# Design review: a nanobody against a putative restriction endonuclease domain

The target was a putative restriction endonuclease domain-containing protein from Myxococcota, and the sequence used may be one domain of it.

Target sequence: MRKAAVYAAAGIPEYWIVNLHDDVVEVSRAPQREARAYTETRVARRGERLELVALPGTSAAVDDLLPED

Starting nanobody: QVQLVESGGGSVQAGGSLRLSCAASGSTFSSYIYAWFRQAPGKGREGVAVILRKAFYADAVKGRFTISQDNAKNTLYLQMNSLKPEDTAMYYCAAIDPGDDPNSWEFLSPFDYWGQGTQVTVSS

This is the structural model for those sequences.
Amino acid sequence: MRKAAVYAAAGIPEYWIVNLHDDVVEVSRAPQREARAYTETRVARRGERLELVALPGTSAAVDDLLPED
Amino acid sequence: QVQLVESGGGSVQAGGSLRLSCAASGSTFSSYIYAWFRQAPGKGREGVAVILRKAFYADAVKGRFTISQDNAKNTLYLQMNSLKPEDTAMYYCAAIDPGDDPNSWEFLSPFDYWGQGTQVTVSS
């Protein structure tokens, strides 16, 4: 929670938490520096895909980011 | 903190191969997420490959480049085969600290730590 505010205030375009407890990837985008918050959030689950900002046009399956069942 | 130093760049003819190395020093090498980026003259820096749980590649290099880590040597590698003139660029290794929480890890864009780069020039 605190790290997201620091990252948004710094203008980091995209921030993920790979949440191993809940087995999801939490994606935050569209930082607002003054609000110190991201305005776009998404929870991605197994069976979904995410685009890798570092590799535009490339997607990763959430299953490949999480440990095997 | 991690410090990154690239090596292995050079000039090669199209169709040739090079292996880039990135030596990491500082804290725990194996706990960071690593990637290779490149920047051609007059262009923005673009991602080439990243190691998460699995390796992921830009479409332009799939099947030709391989990213790998040797945790015993604290070294990240990029094996580049079938090189093309459009692969000419300054290549950078980069790292991000995914955090200390055993139940979650973090991934940022852009990466926090960068090397100085190593030049790869591919001539036709």
């Amino acid at each position: 929670m605190r790290k997201a505010a620091v990252y948004a205030a710094a203008g980091i375009p995209e921030y993920w938490i790979v949440n191993l407890h809940d087995d999801v990837v939490e994606v935050s985008r569209a930082p607002q520096r003054e609000a110190r918050a991201y305005t776009e959030t998404r929870v991605a689950r197994r069976g979904e895909r995410l685009e890798l900002v570092a590799l535009p046009g490339t997607s990763a399956a959430v299953d490949d980011l999480l440990p095997e069942d | 903190q991690v410090q990154l130093v690239e090596s292995g760049g050079g000039s090669v003819q199209a169709g040739g191969s090079l292996r880039l190395s990135c030596a990491a020093s500082g804290s725990t090498f194996s706990s960071y997420i690593y990637a290779w980026f490149r920047q051609a003259p007059g262009k923005g820096r673009e991602g080439v490959a990243v190691i998460l749980r699995k390796a992921f590649y830009a479409d332009a290099v799939k099947g030709r480049f391989t990213i790998s880590q040797d945790n015993a040597k604290n070294t990240l590698y990029l094996q580049m085969n079938s090189l093309k003139p459009e692969d000419t660029a300054m290549y950078y290794c980069a790292a991000i600290d995914p955090g200390d929480d055993p139940n979650s890890w973090e991934f940022l864009s852009p990466f926090d730590y960068w090397g100085q780069g190593t030049q790869v020039t591919v001539s036709s």

Numbering runs sequentially along each chain and follows no antibody scheme. The site centred on the target's E14–N19 strand, with helix residues K3 and Y7, the hydrophobic L52–L55 loop and the T58–E68 stretch around it. The starting binder ran its CDR3 along the strand, backbone to backbone, while CDR2 and nearby framework residues covered the loop and the stretch beyond it.

Every structure and binding change described here is a computer prediction, with nothing measured.

## The CDR2 face and the paired strand

The first variant was F56→V + G99→S + S104→G. In CDR2, F56 had rested against target L52 and A60. In CDR3, G99 had made no steady contact, and S104 had only grazed target I17 through L20. On a quick pass, the combination was predicted to hurt binding, and it was dropped.

V56 reached only target A60, while S99 brushed target K3 and G104 target V18. Backbone hydrogen bonds to target A54, T58 and H21 disappeared, and binder K62 came close to the like-charged target R49. The smaller side chain at 56 may have loosened the fit, but the three changes could not be separated.

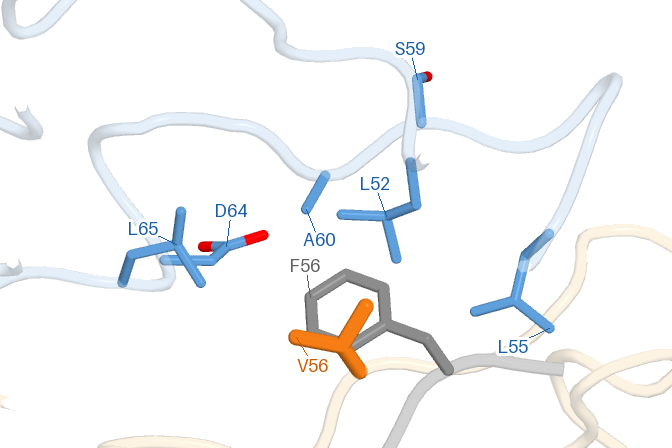
F56→V, with the old side chain in gray, the new one in orange, and target residues including L52 and A60 in blue. Each close-up shows one of several predicted models, with close polar atoms joined by dashes; the text counts only contacts that most of the models share.

N103→D altered a CDR3 residue whose backbone had hydrogen-bonded to the backbones of target L20 and H21. The binder bearing it was predicted to engage the target about as tightly as the starting design, which remained the best design so far. D103 kept both bonds, although binder P110 slipped off target P13. A contact made through the main chain probably depended little on whether the side chain was an amide or an acid.

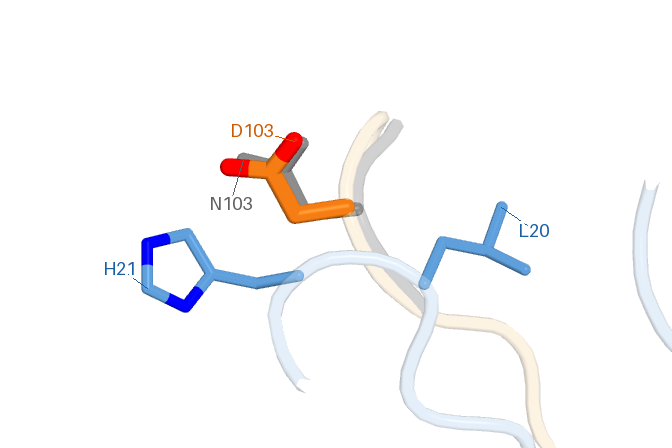
N103→D beside target L20 and H21.

W105→Y replaced a CDR3 tryptophan that had lain against target V18 and paired with its backbone. Following this change, the modelled complex showed improved binding, and Y105 was carried forward.

The tyrosine kept those contacts, added packing against target L20 and hydrogen-bonded to the backbone of target L65. Elsewhere, binder N103 settled against target H21, and binder P110 lost target P13. The likely benefit was that a phenol ring could cover hydrophobic side chains while its hydroxyl tied the loop to a second segment of the target.

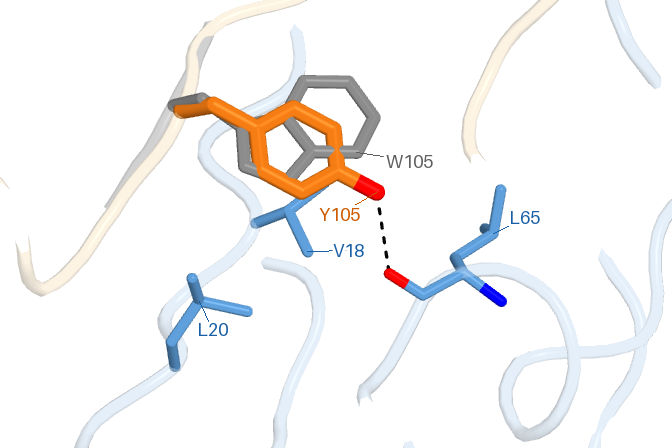
W105→Y among target V18, L20 and L65.

## Around target A60, D64 and L65

F56→I exchanged a ring that now touched target L52, A60 and L65 for a branched aliphatic side chain. Predicted binding under this change was impaired, so F56 stayed. I56 retained only target A60. Binder Y57 lost its backbone hydrogen bond to target T58 and binder L108 lost target I12, though binder S109 gained target A54. In this background, at least, the ring's wider reach seemed useful.

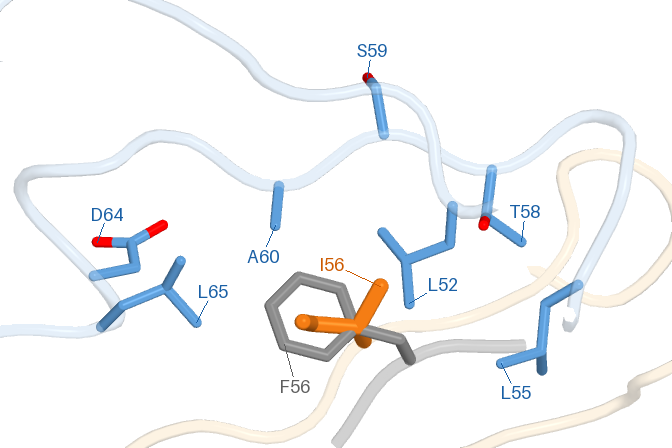
F56→I with target L52, T58, A60 and L65 among the surrounding residues.

K54→N changed a CDR2 lysine that had leaned on target D64 and formed a salt bridge with it. A first look at the prediction suggested that this hurt binding, and the lysine was retained. N54 made only a hydrogen bond to the backbone of target D64. The shorter, neutral amide probably could not make up for the lost charge pairing and packing.

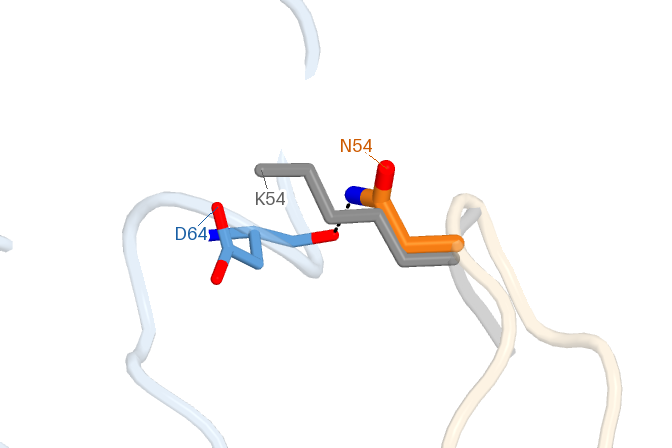
K54→N next to target D64.

R53→Y changed the neighbouring arginine, which had stretched across target L65, L66 and P67. The binder bearing it was expected to engage the target more tightly than the best design so far, and Y53 joined Y105.

The tyrosine covered the same residues. New packing appeared between binder F56 and target D64, binder F107 and target V53, and binder F111 and target A54, while binder L52 left target L65. An aromatic ring plausibly suited this patch of leucine and proline better than a charged side chain did, though the shifts elsewhere may also have contributed.

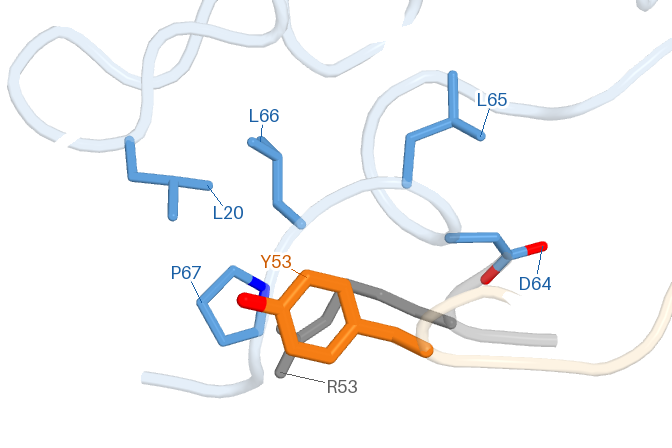
R53→Y alongside target L65, L66 and P67, with L20 and D64 also drawn.

Y105→W put tryptophan back where tyrosine had contacted target V18 and L20 and bonded to the target's L65 backbone. After this change, the complex showed greatly impaired binding in the prediction, and Y105 stayed. W105 held its backbone pairing and packing with target V18 but lost both other partners. This mirrored the earlier exchange and suggested that those added contacts were worth more than a larger ring.

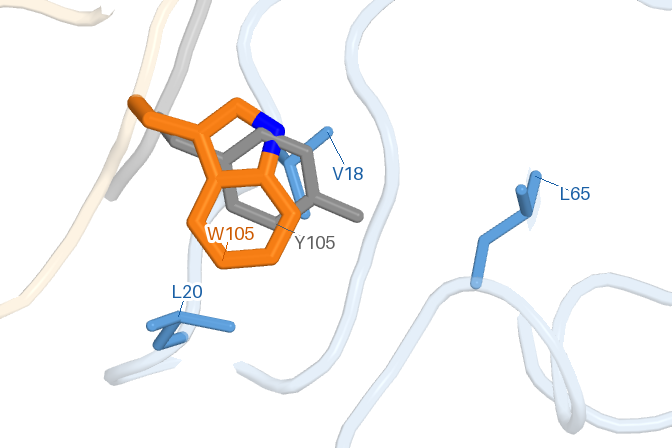
Y105→W among target V18, L20 and L65.

## The K3–Y15 patch and the A60 surface

I96→M + E106→D + P110→E combined three CDR3 changes. I96 had made no lasting target contact, and P110 had rested on target I12. E106 had lain against target K3 and Y15, forming a salt bridge with the first and a hydrogen bond with the second. Computed binding under the combination was improved, and all three were carried forward.

D106 kept the salt bridge and its contacts with target Y15, E110 touched target I12 and P13, and M96 still had no steady partner. Binder S109 regained its main-chain pairing with target E14, and added packing and a further hydrogen bond to that residue's backbone. Better seating at this end of the strand may explain the gain, but no single change could be credited.

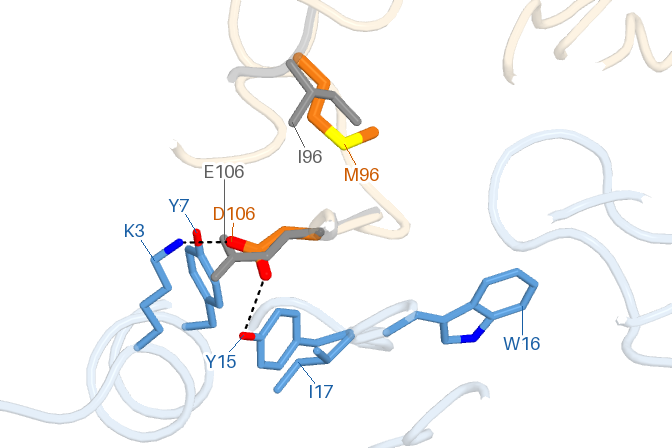
E106→D + I96→M, with target K3, Y7, Y15, W16 and I17.

F56→I was then made in this newer background, where the ring had touched target L52, A60, D64 and L65. At a glance, the prediction looked binding-neutral, and the best design so far kept F56.

This time I56 held target L52 as well as A60. Binder Y57 again lost its bond to target T58, and binder E110 lost target P13. However, binder F37, Y53 and F107 picked up target L55, L20 and A54, respectively. These gains may have offset the losses, which would make the cost of isoleucine depend on the rest of the binder.

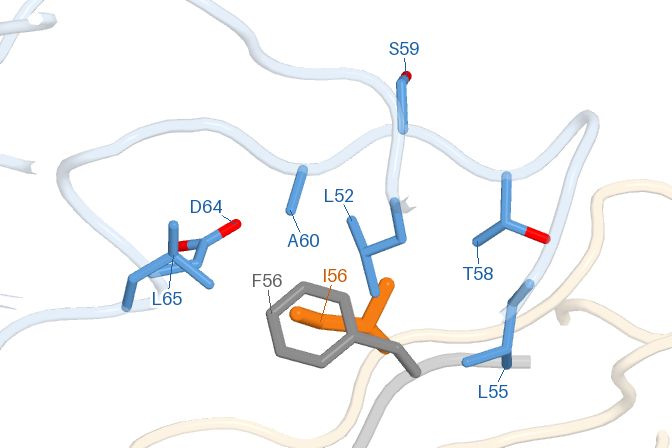
F56→I near target L52, L55, A60, D64 and L65.

D106→L put a hydrophobic side chain in place of the acid that had paired with target K3 and had both touched and hydrogen-bonded to target Y15. The resulting binder was predicted to engage the target far less tightly than the best design so far, and it was set aside.

L106 lay against target Y7 and Y15 but made neither polar interaction. Binder V50 also lost target L55, and binder L108 lost target Y15. Hydrophobic contact with the tyrosines was apparently a poor substitute for a carboxylate able to meet both a lysine and a hydroxyl.

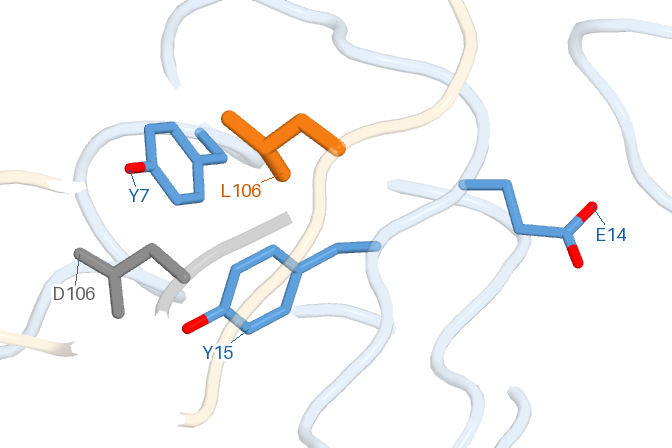
D106→L near target Y7, E14 and Y15, with the old binder laid onto the new pose.

## Along the target strand and its flanks

N103→D recurred at a point when the asparagine's backbone had been paired with target L20 alone. Following the change, the modelled complex showed essentially unchanged binding, so N103 remained. D103 paired with both target L20 and H21. The extra bond brought no evident benefit, again suggesting that these two similarly shaped residues were interchangeable here.

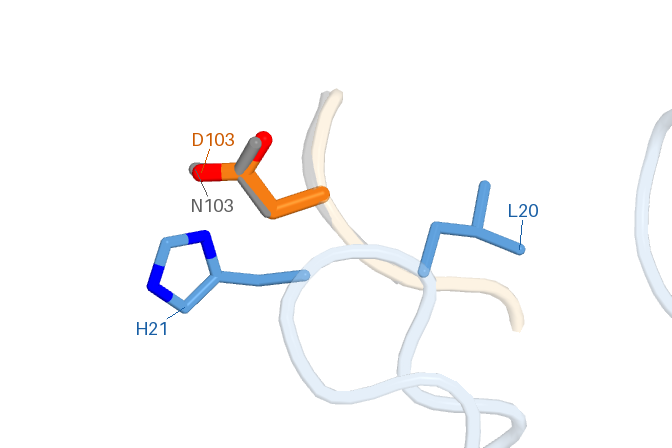
N103→D with target loop residues L20 and H21.

S109→R enlarged a serine that had nestled against target E14 and V53, bonding to the E14 backbone through both its main chain and its hydroxyl. Predicted binding under this change was severely impaired, and the serine was kept.

R109 touched only target I12, with the bonds to target E14 gone. Its binder neighbours L108 and E110 lost target I12 and P13, respectively. Arginine was probably too bulky to sit where the two backbones met, and so disturbed this end of the pairing.

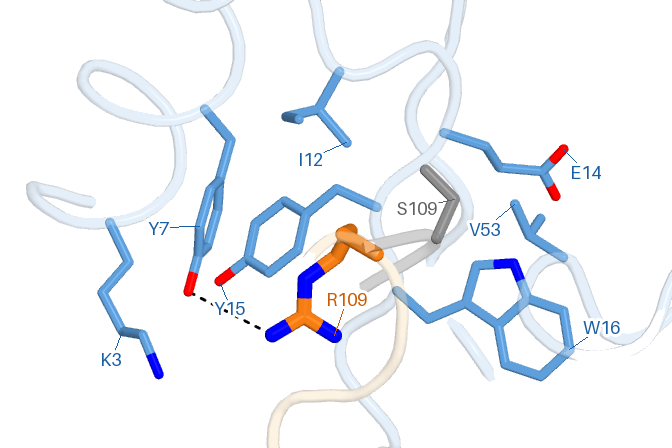
S109→R amid target residues including I12, E14 and V53.

Y105→F removed only the hydroxyl from the tyrosine that had spanned target V18, L20 and the L65 backbone. A quick reading of the prediction indicated that this hurt binding badly, and Y105 stayed.

F105 preserved the packing against target V18 and L20 and the backbone pairing with V18, and binder N103 even gained contact with target H21. Only the hydrogen bond to target L65 was lost. Together with the tryptophan comparisons, this strongly implied that the hydroxyl accounted for tyrosine's advantage.

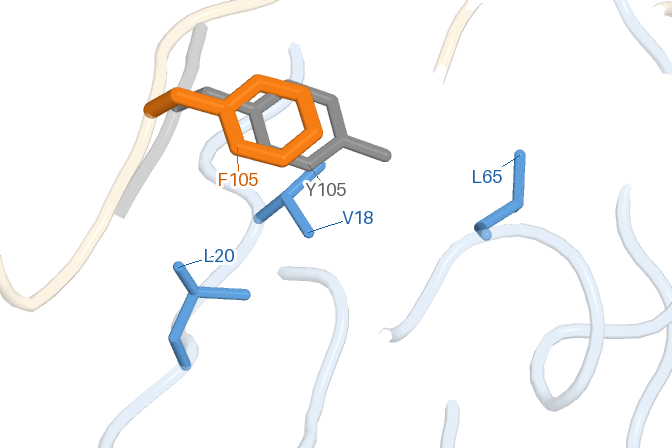
Y105→F among target V18, L20 and L65.

F56→Y added a hydroxyl to the CDR2 ring that had contacted target L52, A60, D64 and L65. The binder bearing it was expected to engage the target less tightly than the best design so far, and the change was not adopted.

Y56 kept target L52 and A60 but lost D64 and L65, while binder N103 gained a backbone bond to target H21. The hydroxyl found no hydrogen-bond partner on the target and may have been awkward on this largely nonpolar surface. Lost packing alone was an unlikely explanation, since isoleucine had given up the same contacts in this background without a clear penalty.

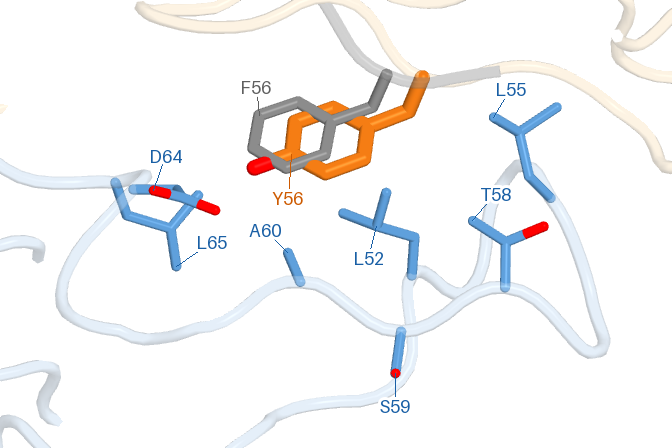
F56→Y near target L52, A60, D64 and L65.

P102→Y + N103→L + S104→Y changed three consecutive CDR3 residues. P102 had lightly touched target L20, N103 had paired with that residue's backbone, and S104 had skimmed target I17 through L20. Following these changes, the complex showed sharply impaired predicted binding, and none was kept.

The variant could not be placed reliably on the target, so there were no trustworthy contacts to explain the result. Added bulk or the loss of proline might have reshaped the approach to the strand, but that remained conjecture.

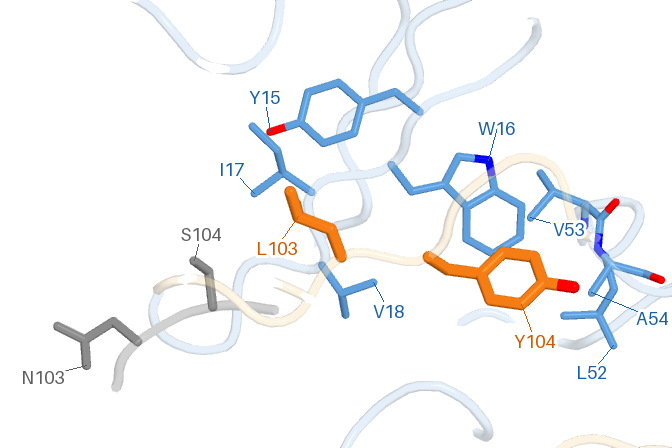
S104→Y + N103→L near target Y15–V18 and L52–A54, with the variant laid onto the earlier design's pose.

F56→I + P98→R + D106→E involved both binding loops. F56 had touched target L52, A60, D64 and L65, and P98 had lacked a steady partner. D106 had formed the salt bridge with target K3 and contacted target Y15. Computed binding under this combination was improved, and all three changes were kept.

E106 preserved those interactions and added a hydrogen bond to target Y7. I56 touched only target A60, and R98 made no steady contact. Binder F37 gained target L55, binder L52 gained target L65, and binder K54 paired with the target's D64 backbone. Binder Y57 lost its bond to target T58, and binder E110 lost target P13. Glutamate's longer reach and a resettled CDR2 may have helped, but the contributions were not isolated. F56→I alone had been about neutral in the same background.

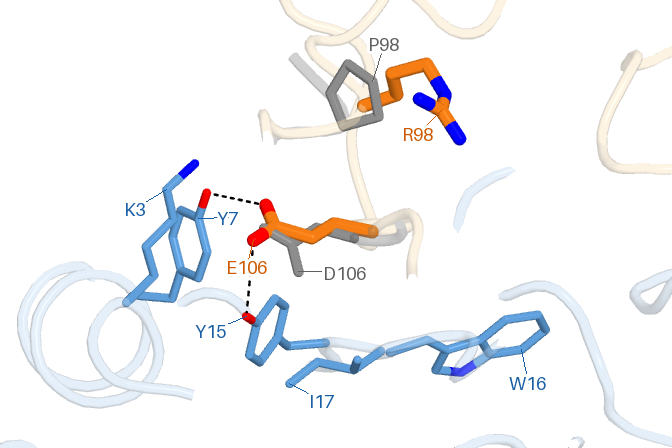
D106→E + P98→R, with target K3, Y7, Y15, W16 and I17.

## The whole interface

That last variant was the best overall and was predicted to bind far better than the starting nanobody. It differed from the start by R53→Y + F56→I + I96→M + P98→R + W105→Y + P110→E, with position 106 back at its original glutamate.

Final nanobody: QVQLVESGGGSVQAGGSLRLSCAASGSTFSSYIYAWFRQAPGKGREGVAVILYKAIYADAVKGRFTISQDNAKNTLYLQMNSLKPEDTAMYYCAAMDRGDDPNSYEFLSEFDYWGQGTQVTVSS

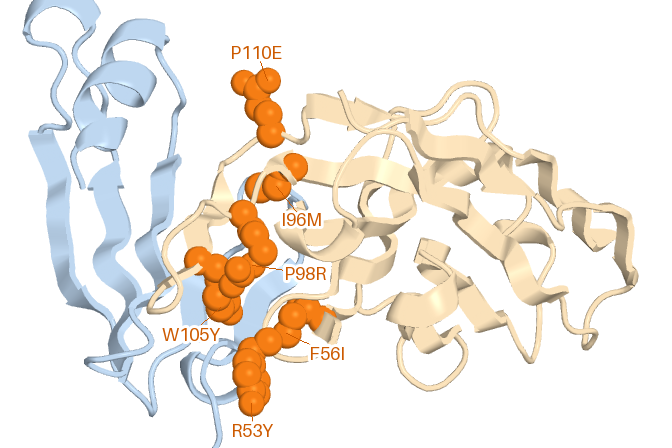
The final complex, with the target in pale blue, the binder in pale orange and the side chains that differ from the start as orange spheres.

The predictions favored a binder whose CDR3 paired with the target's backbone through positions 103, 105, 107 and 109. The clearest side-chain preferences were tyrosine at 105, with its hydroxyl reaching target L65, an acid at 106 facing target K3 and Y15, and a small serine at 109 against target E14. Both aspartate and glutamate served at 106, and asparagine and aspartate were about equal at 103. Binder F107 and L108 supplied hydrophobic packing but were never varied, while M96, R98 and E110 arrived only in combinations.

In CDR2, the predictions favored tyrosine at 53 over target L65–P67, lysine at 54 beside target D64 and E68, and a nonpolar residue at 56, where the fit of isoleucine depended on the background. They argued against asparagine at 54 and tyrosine at 56. They argued most strongly against phenylalanine or tryptophan at 105, leucine in place of the acid at 106, arginine at 109, and several bulky replacements at once across 102–104.